Interviewer: The target is the small ribosomal subunit protein bS6 from Verrucomicrobiota: MNKKYQTTFILDTRGYNEPVETLVEKLKGVIESAGCQIEACENLGQKTFARATDRNFPAGIYVKFDYEGPANSASIIREKLRLDRTVDRFIVIAK

The starting binder is a nanobody: DVQLVESGGGLVQPGGSLRLSCAASESIVRKYDWAWYRQGPGEQRELVAVIDLGGLIIYADSVKGRFTISRDNAKNMVYLLMSNLRPEDTAVYYCNRLDEEPWGQGTQVTVSS

The two are predicted to dock like this:
Amino acid sequence: MNKKYQTTFILDTRGYNEPVETLVEKLKGVIESAGCQIEACENLGQKTFARATDRNFPAGIYVKFDYEGPANSASIIREKLRLDRTVDRFIVIAK
Amino acid sequence: DVQLVESGGGLVQPGGSLRLSCAASESIVRKYDWAWYRQGPGEQRELVAVIDLGGLIIYADSVKGRFTISRDNAKNMVYLLMSNLRPEDTAVYYCNRLDEEPWGQGTQVTVSS
């Protein structure tokens, strides 16, 4: 059965030479390829990390997706993004 | 190497409140994203709250408005304030660095009249 999820991606755009929208479109493709249907996407902008992060990575761009998909979709998304250096981390929560 | 110790659980009546605490054996609270998870009997562990380094706080819909996650970097502690507790909140609660080893023993919360 499909469930509703919210995933927030924290993006590392250091050395990324294309518009952030290109990354957002890639993430949409990854989510859809996991069998999901995207309900909303919101670019939350740049957020500065609290103390103790790498001084060479002081802030990331946060993009939130709401989507519906199968229970294994988070695992599929994580595997598809495993080597992607533009995604520092992401947080998945079931609604 | 790192040890996580959850505390503050107990038996409480519906509508009651508890404050869970998470202590780490090393001074790491300020360095990571933190989450609270819970696991009911025979259920899979589920994420209930996240506090991230960028200031983002996320709650599962089932606890939104009733639970508050926070951290105190000076005390090296992560907290979960639970209010208006319901029987369905009964579970073992764990703090964690977003599904990474190690896990603590957890603290049991039981909501029963």

Where do they meet?

Designer: Mainly on the target's strands and an adjoining loop. The nanobody's CDR2 and nearby framework cover target T8, F49, Y62, I91 and I93, while CDR1 and CDR2 both reach target R89. Numbering is sequential along each chain, not an antibody scheme. All structures and binding effects here are computed estimates, still to be confirmed by experiment.

Interviewer: The first candidate makes two CDR2 edits, D52W and I58W. Binder D52 packs against and hydrogen-bonds to target Y62 and forms a salt bridge with R89; binder I58 rests on target I91 and I93. Would I regret ordering it?

Designer: Probably; predicted binding gets worse. No reliable binding arrangement emerges. Losing the charge or fitting in two bulky rings could be responsible, but the effects can't be separated.

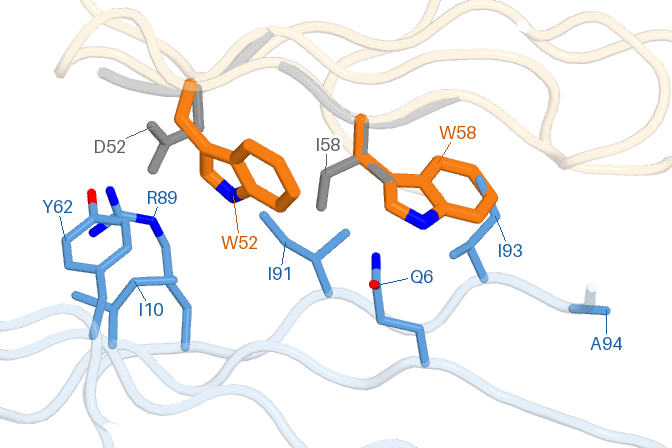
D52W and I58W laid onto the earlier pose near target Y62, R89, I91 and I93, with old side chains gray, new ones orange and target residues blue. Each close-up shows one of several predicted models, with close polar atoms joined by dashes; the text counts only contacts that most of the models share.

Interviewer: Binder L56, in CDR2, lies against target T8 and Y62. How does L56N affect recognition?

Designer: Recognition is predicted to suffer. The new contacts are uncertain, but polar asparagine is probably a poor substitute for leucine against a threonine methyl group and an aromatic ring.

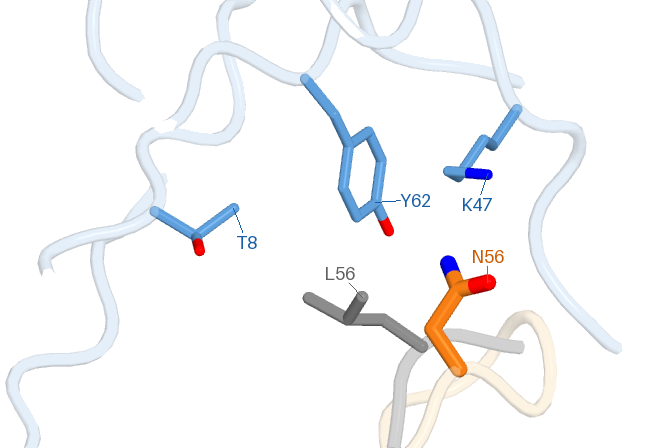
L56N laid onto the earlier pose, beside target T8, K47 and Y62.

Interviewer: Binder L53, also in CDR2, touches target F49 and shares a backbone hydrogen bond with A50. Is L53V, together with I58L over target I91 and I93, expected to enhance or reduce affinity?

Designer: It is expected to reduce it. The binder can't be placed with confidence. Both edits keep hydrophobic character, so shape seems to matter at one or both positions.

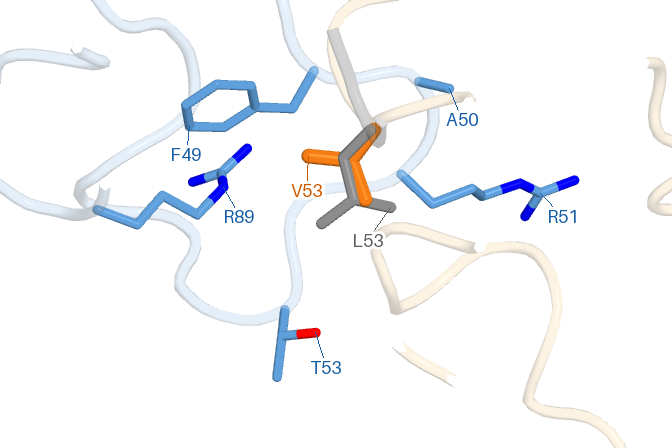
L53V with target F49, A50, R51 and R89.

Interviewer: Binder L98, in CDR3, only grazes target I91. How would you categorise L98I?

Designer: Affinity-neutral in the prediction. Isoleucine sits more fully against target I91, apparently without adding enough to matter. The starting sequence remains the best design so far.

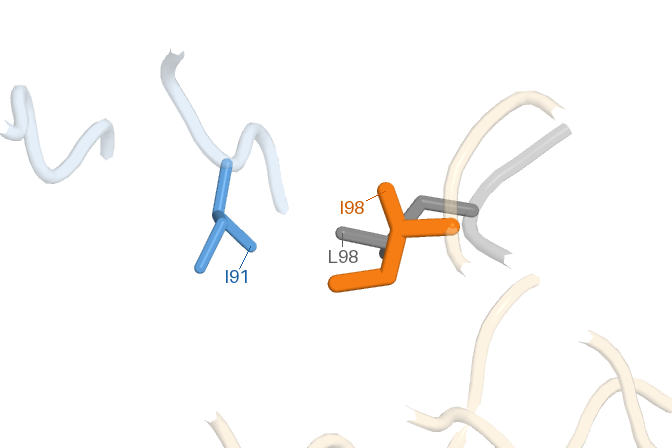
L98I beside target I91.

Interviewer: Neither binder K31 in CDR1 nor I57 in CDR2 has a steady target contact. Evaluate K31R with I57L: better, worse or equivalent?

Designer: A better predicted binder, so both edits carry forward. R31 just brushes target T53, and L57 still has no consistent partner. Those contacts don't explain the gain, and neither edit can take the credit alone.

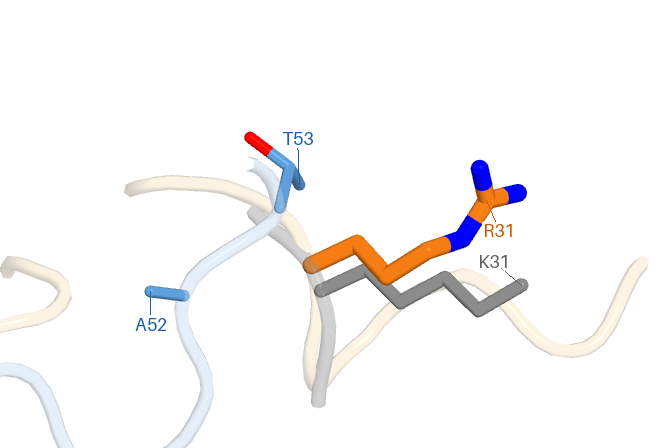
K31R near target A52 and T53.

Interviewer: On that background, would I regret D52N, which changes the aspartate bonded to target Y62 and R89?

Designer: Very probably; computed binding is far worse, with no dependable pose. Asparagine is nearly the same size and can still hydrogen-bond, which suggests that the negative charge facing target R89 is what matters.

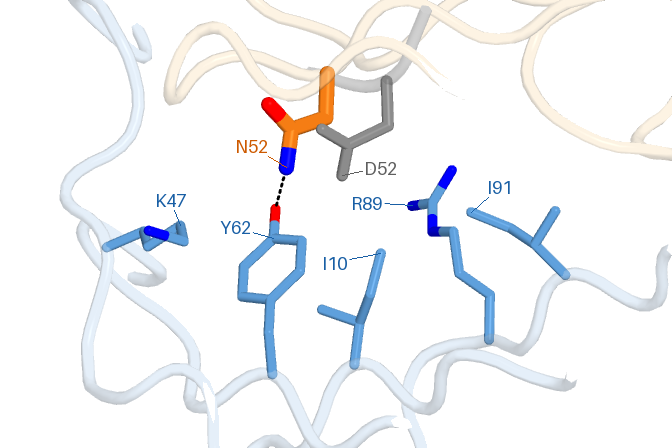
D52N among target I10, Y62, R89 and I91.

Interviewer: R31K reverses the edit that brushes target T53, and L56I changes the leucine on target T8 and Y62. What does the pair do to recognition?

Designer: Modelled recognition suffers, and the interface is unresolved. Isoleucine branches closer to the backbone and may fit less well, but the reversal could also surrender some of the earlier gain.

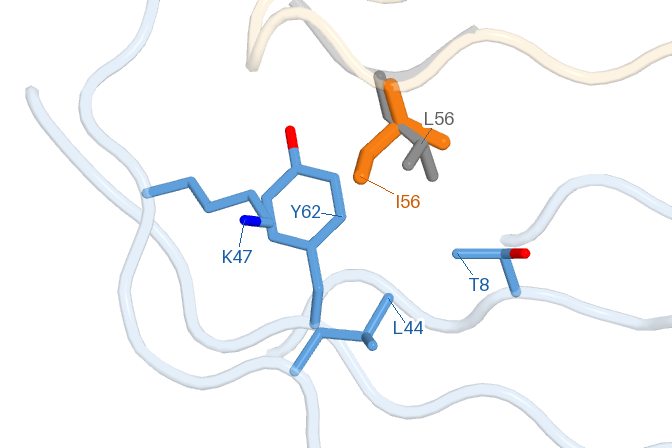
L56I with target T8, L44, K47 and Y62.

Interviewer: Binder G54, in CDR2, hydrogen-bonds through its backbone to target Y62. Should G54P enhance or reduce affinity?

Designer: It is expected to reduce it sharply. There is no trustworthy structure to inspect, but proline restricts the backbone and removes its amide hydrogen, so the loop may lose a shape that glycine allows.

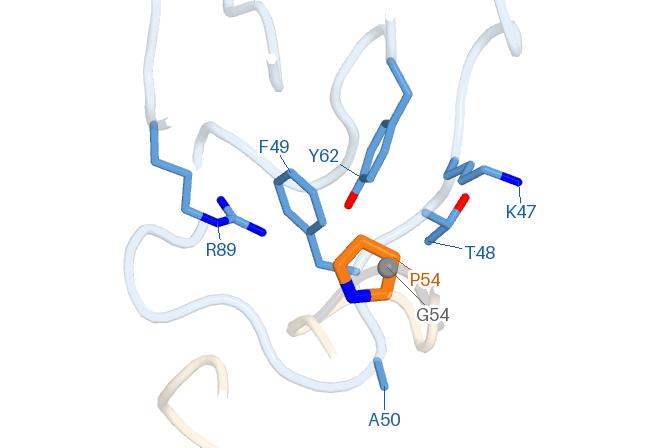
G54P laid onto the earlier pose, near target K47, F49, A50 and Y62.

Interviewer: Binder R30, in CDR1, sits close to target R51, another positive charge. Which category does R30S fall into?

Designer: Affinity-enhancing, by prediction. The small, neutral serine makes only glancing contact with target R51, so the likely benefit is relief of charge repulsion. The best design so far now carries R30S, K31R and I57L.

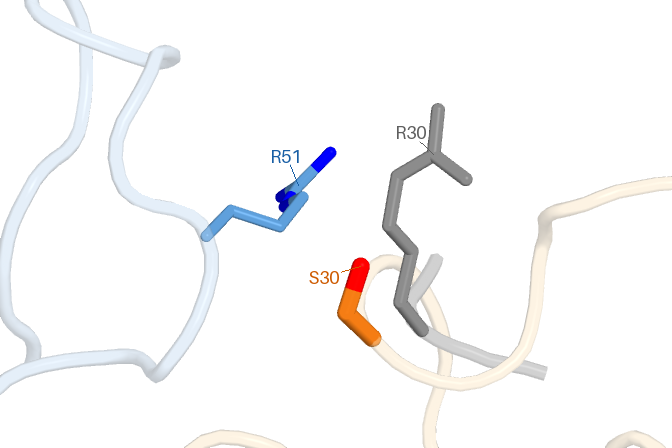
R30S beside target R51.

Interviewer: Binder D33, in CDR1, lies against target R89 and forms a salt bridge with it. How do you rate D33N combined with I58M, over target I91 and I93?

Designer: A worse binder, as modelled. N33 loses the salt bridge and hardly touches target R89, while M58 keeps both isoleucine contacts and adds target Q6. The lost charge pairing plausibly outweighs any extra packing, though methionine could carry its own cost.

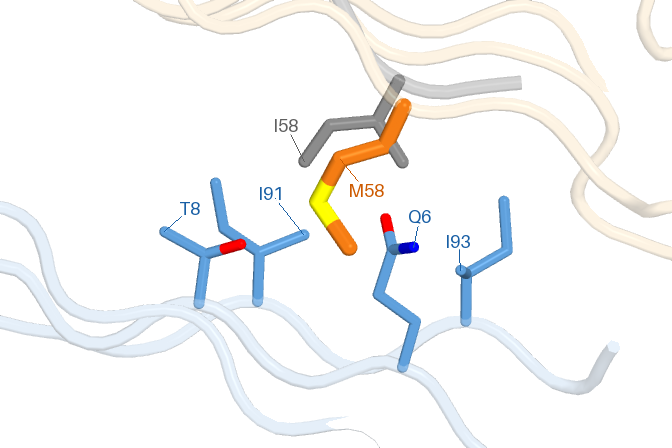
I58M with target Q6, T8, I91 and I93.

Interviewer: Take D33S, at that same partner of target R89, with L53F, at the leucine touching target F49 and A50. Is that an order I'd regret?

Designer: Most likely; predicted binding falls steeply. No convincing complex emerges. Serine can't form the salt bridge, and phenylalanine may crowd the target's loop, so either could contribute.

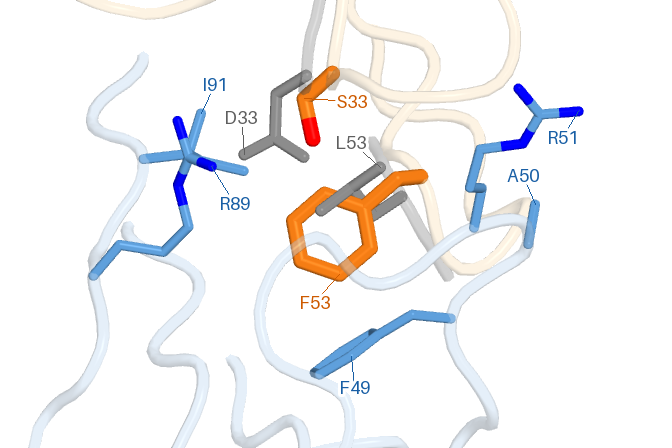
L53F and D33S near target F49, A50, R51 and R89.

Interviewer: What happens to recognition with D33A alone, replacing the side chain that pairs with target R89?

Designer: It suffers badly in the prediction. The pose is uncertain, but this candidate isolates the position. Together with the asparagine and serine candidates, it points to a need for the carboxylate.

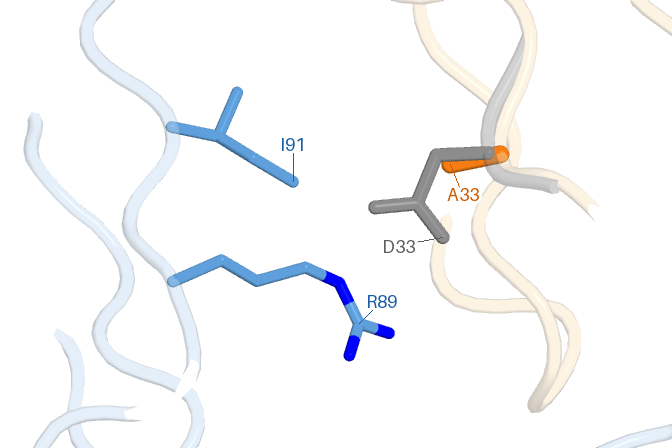
D33A laid onto the earlier pose, beside target R89 and I91.

Interviewer: In CDR2, binder G55 has no steady contact, while L56 now touches target L44 as well as T8 and Y62. Would G55D with L56N raise or lower affinity?

Designer: A large drop is expected. D55 skims target A50, and N56 keeps only target Y62. Nearby, binder D52 loses its salt bridge to target R89, and binder G54 its hydrogen bond to target Y62. I infer that the pair unsettles the loop beyond the edited positions.

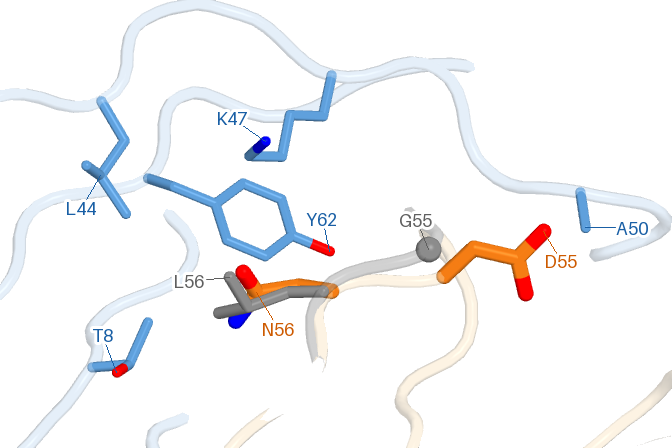
G55D and L56N with target T8, L44, A50 and Y62.

Interviewer: Categorise L53I, at the leucine that meets target F49 and bonds to the backbone of A50.

Designer: Affinity-reducing, as computed. Yet isoleucine keeps both interactions and also touches target R89, so the contacts don't explain the loss. Branching next to the backbone may be unfavourable here, which would also fit the candidate containing valine.

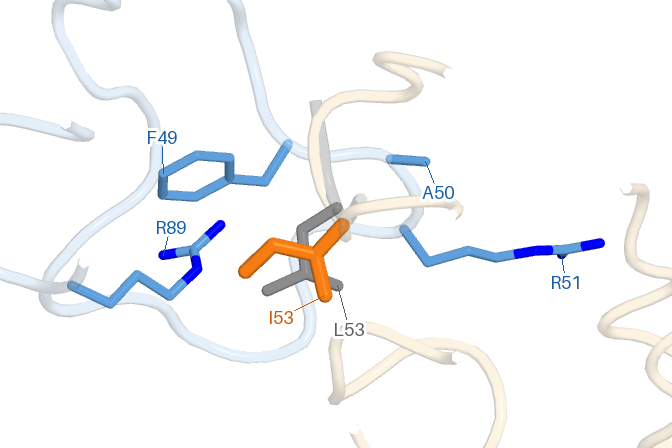
L53I among target F49, A50, R51 and R89.

Interviewer: Back to the binder glycine whose backbone bonds to target Y62. Is G54D better, worse or equivalent?

Designer: A far worse predicted binder, with no settled pose. Since proline and aspartate are both so costly, this position probably needs glycine's backbone freedom or has little room for a side chain.

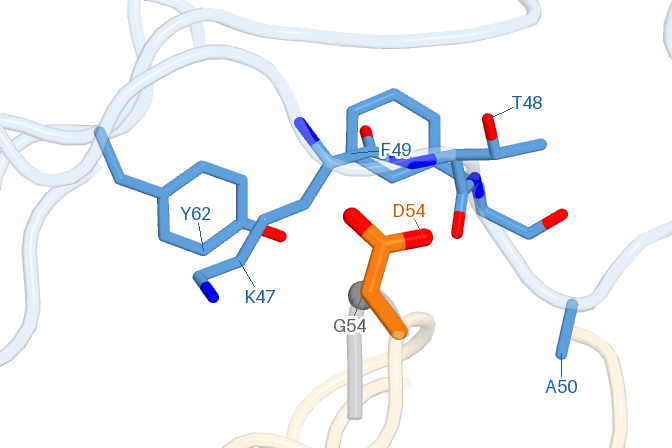
G54D laid onto the earlier pose, near target K47, T48, F49 and Y62.

Interviewer: D52Y replaces the partner of target Y62 and R89, and L98F replaces a leucine that now sits against target I91. Would I regret that combination?

Designer: Probably; modelled binding is much worse, and the contacts can't be assigned. Every candidate that removes binder D52 has lost ground, making it the likelier cause. That leaves phenylalanine's own effect unknown.

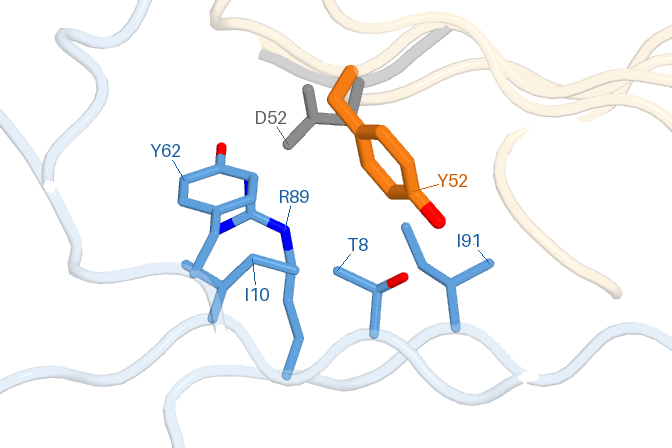
D52Y laid onto the earlier pose, among target T8, I10, Y62 and R89.

Interviewer: Binder V50, in CDR2, touches target I91. How does recognition respond to V50L plus G54D, at the backbone link to target Y62?

Designer: It is predicted to suffer greatly, and the binder's placement is unclear. G54D alone already causes a large loss, so this says little about leucine at position 50.

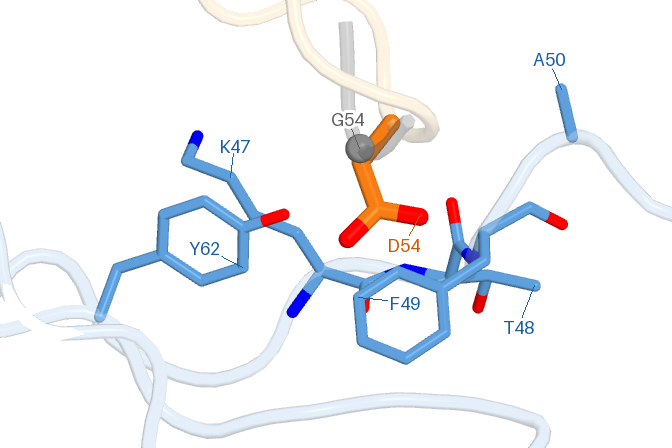
G54D overlaid on the earlier pose, with target K47, F49, A50 and Y62.

Interviewer: Is L98Y, at the CDR3 leucine against target I91, expected to enhance or reduce affinity?

Designer: It is expected to enhance it, and the edit is kept. Tyrosine preserves the packing on target I91 and adds a hydrogen bond to the backbone of target V92. Its ring probably supplies the hydrophobic contact while its hydroxyl reaches a polar group, something neither leucine nor isoleucine offers.

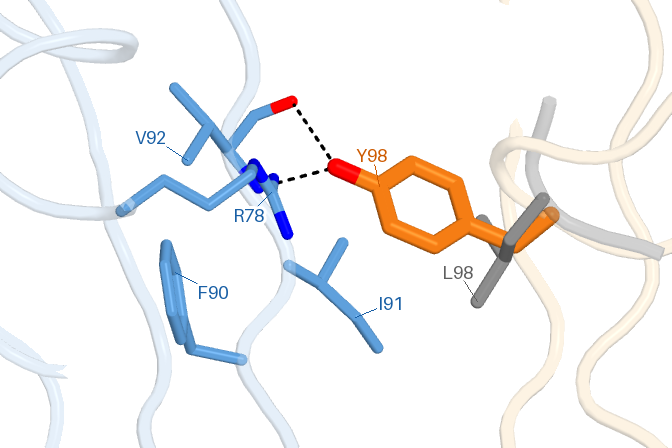
L98Y with target R78, F90, I91 and V92.

Interviewer: Which design comes out best overall?

Designer: The one carrying R30S, K31R, I57L and L98Y, which is predicted to bind far better than the start and has a confidently modelled interface: DVQLVESGGGLVQPGGSLRLSCAASESIVSRYDWAWYRQGPGEQRELVAVIDLGGLLIYADSVKGRFTISRDNAKNMVYLLMSNLRPEDTAVYYCNRYDEEPWGQGTQVTVSS

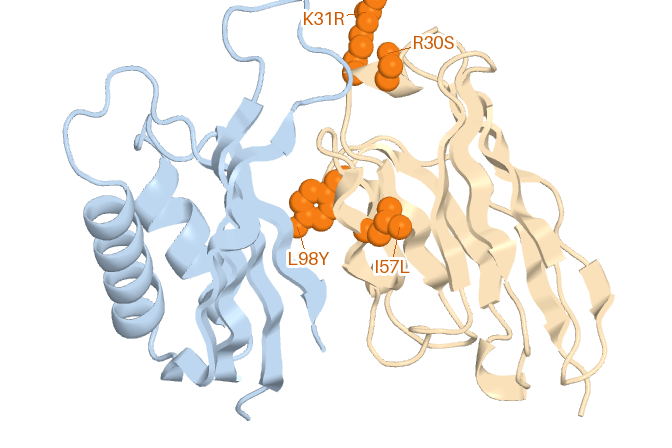
The whole final complex, with the target pale blue, the binder pale orange and side chains that differ from the start as orange spheres.

Interviewer: So what does this target want from a binder?

Designer: The predictions favor aspartates at binder positions 33 and 52, both paired with target R89, and glycine at 54, whose backbone joins D52 in hydrogen-bonding to target Y62. Around that polar centre they favor well-fitted hydrophobic side chains: leucine at 53 against target F49 and R89, and leucine at 56 against target T8, L44 and Y62.

Binder L47, V50 and I58 cover target I91 and I93, though no single edit tests them. Tyrosine at 98 adds a backbone hydrogen bond along that same target strand. In the final model, binder D61 also touches target K95, and binder D99 forms a salt bridge with target R78.

Interviewer: And what should I avoid?

Designer: The predictions argue against neutralising D33 or D52, replacing G54, making position 56 polar, or assuming that isoleucine can stand in for leucine in CDR2. Near target R51, they prefer a small neutral residue at binder position 30 to a positive one.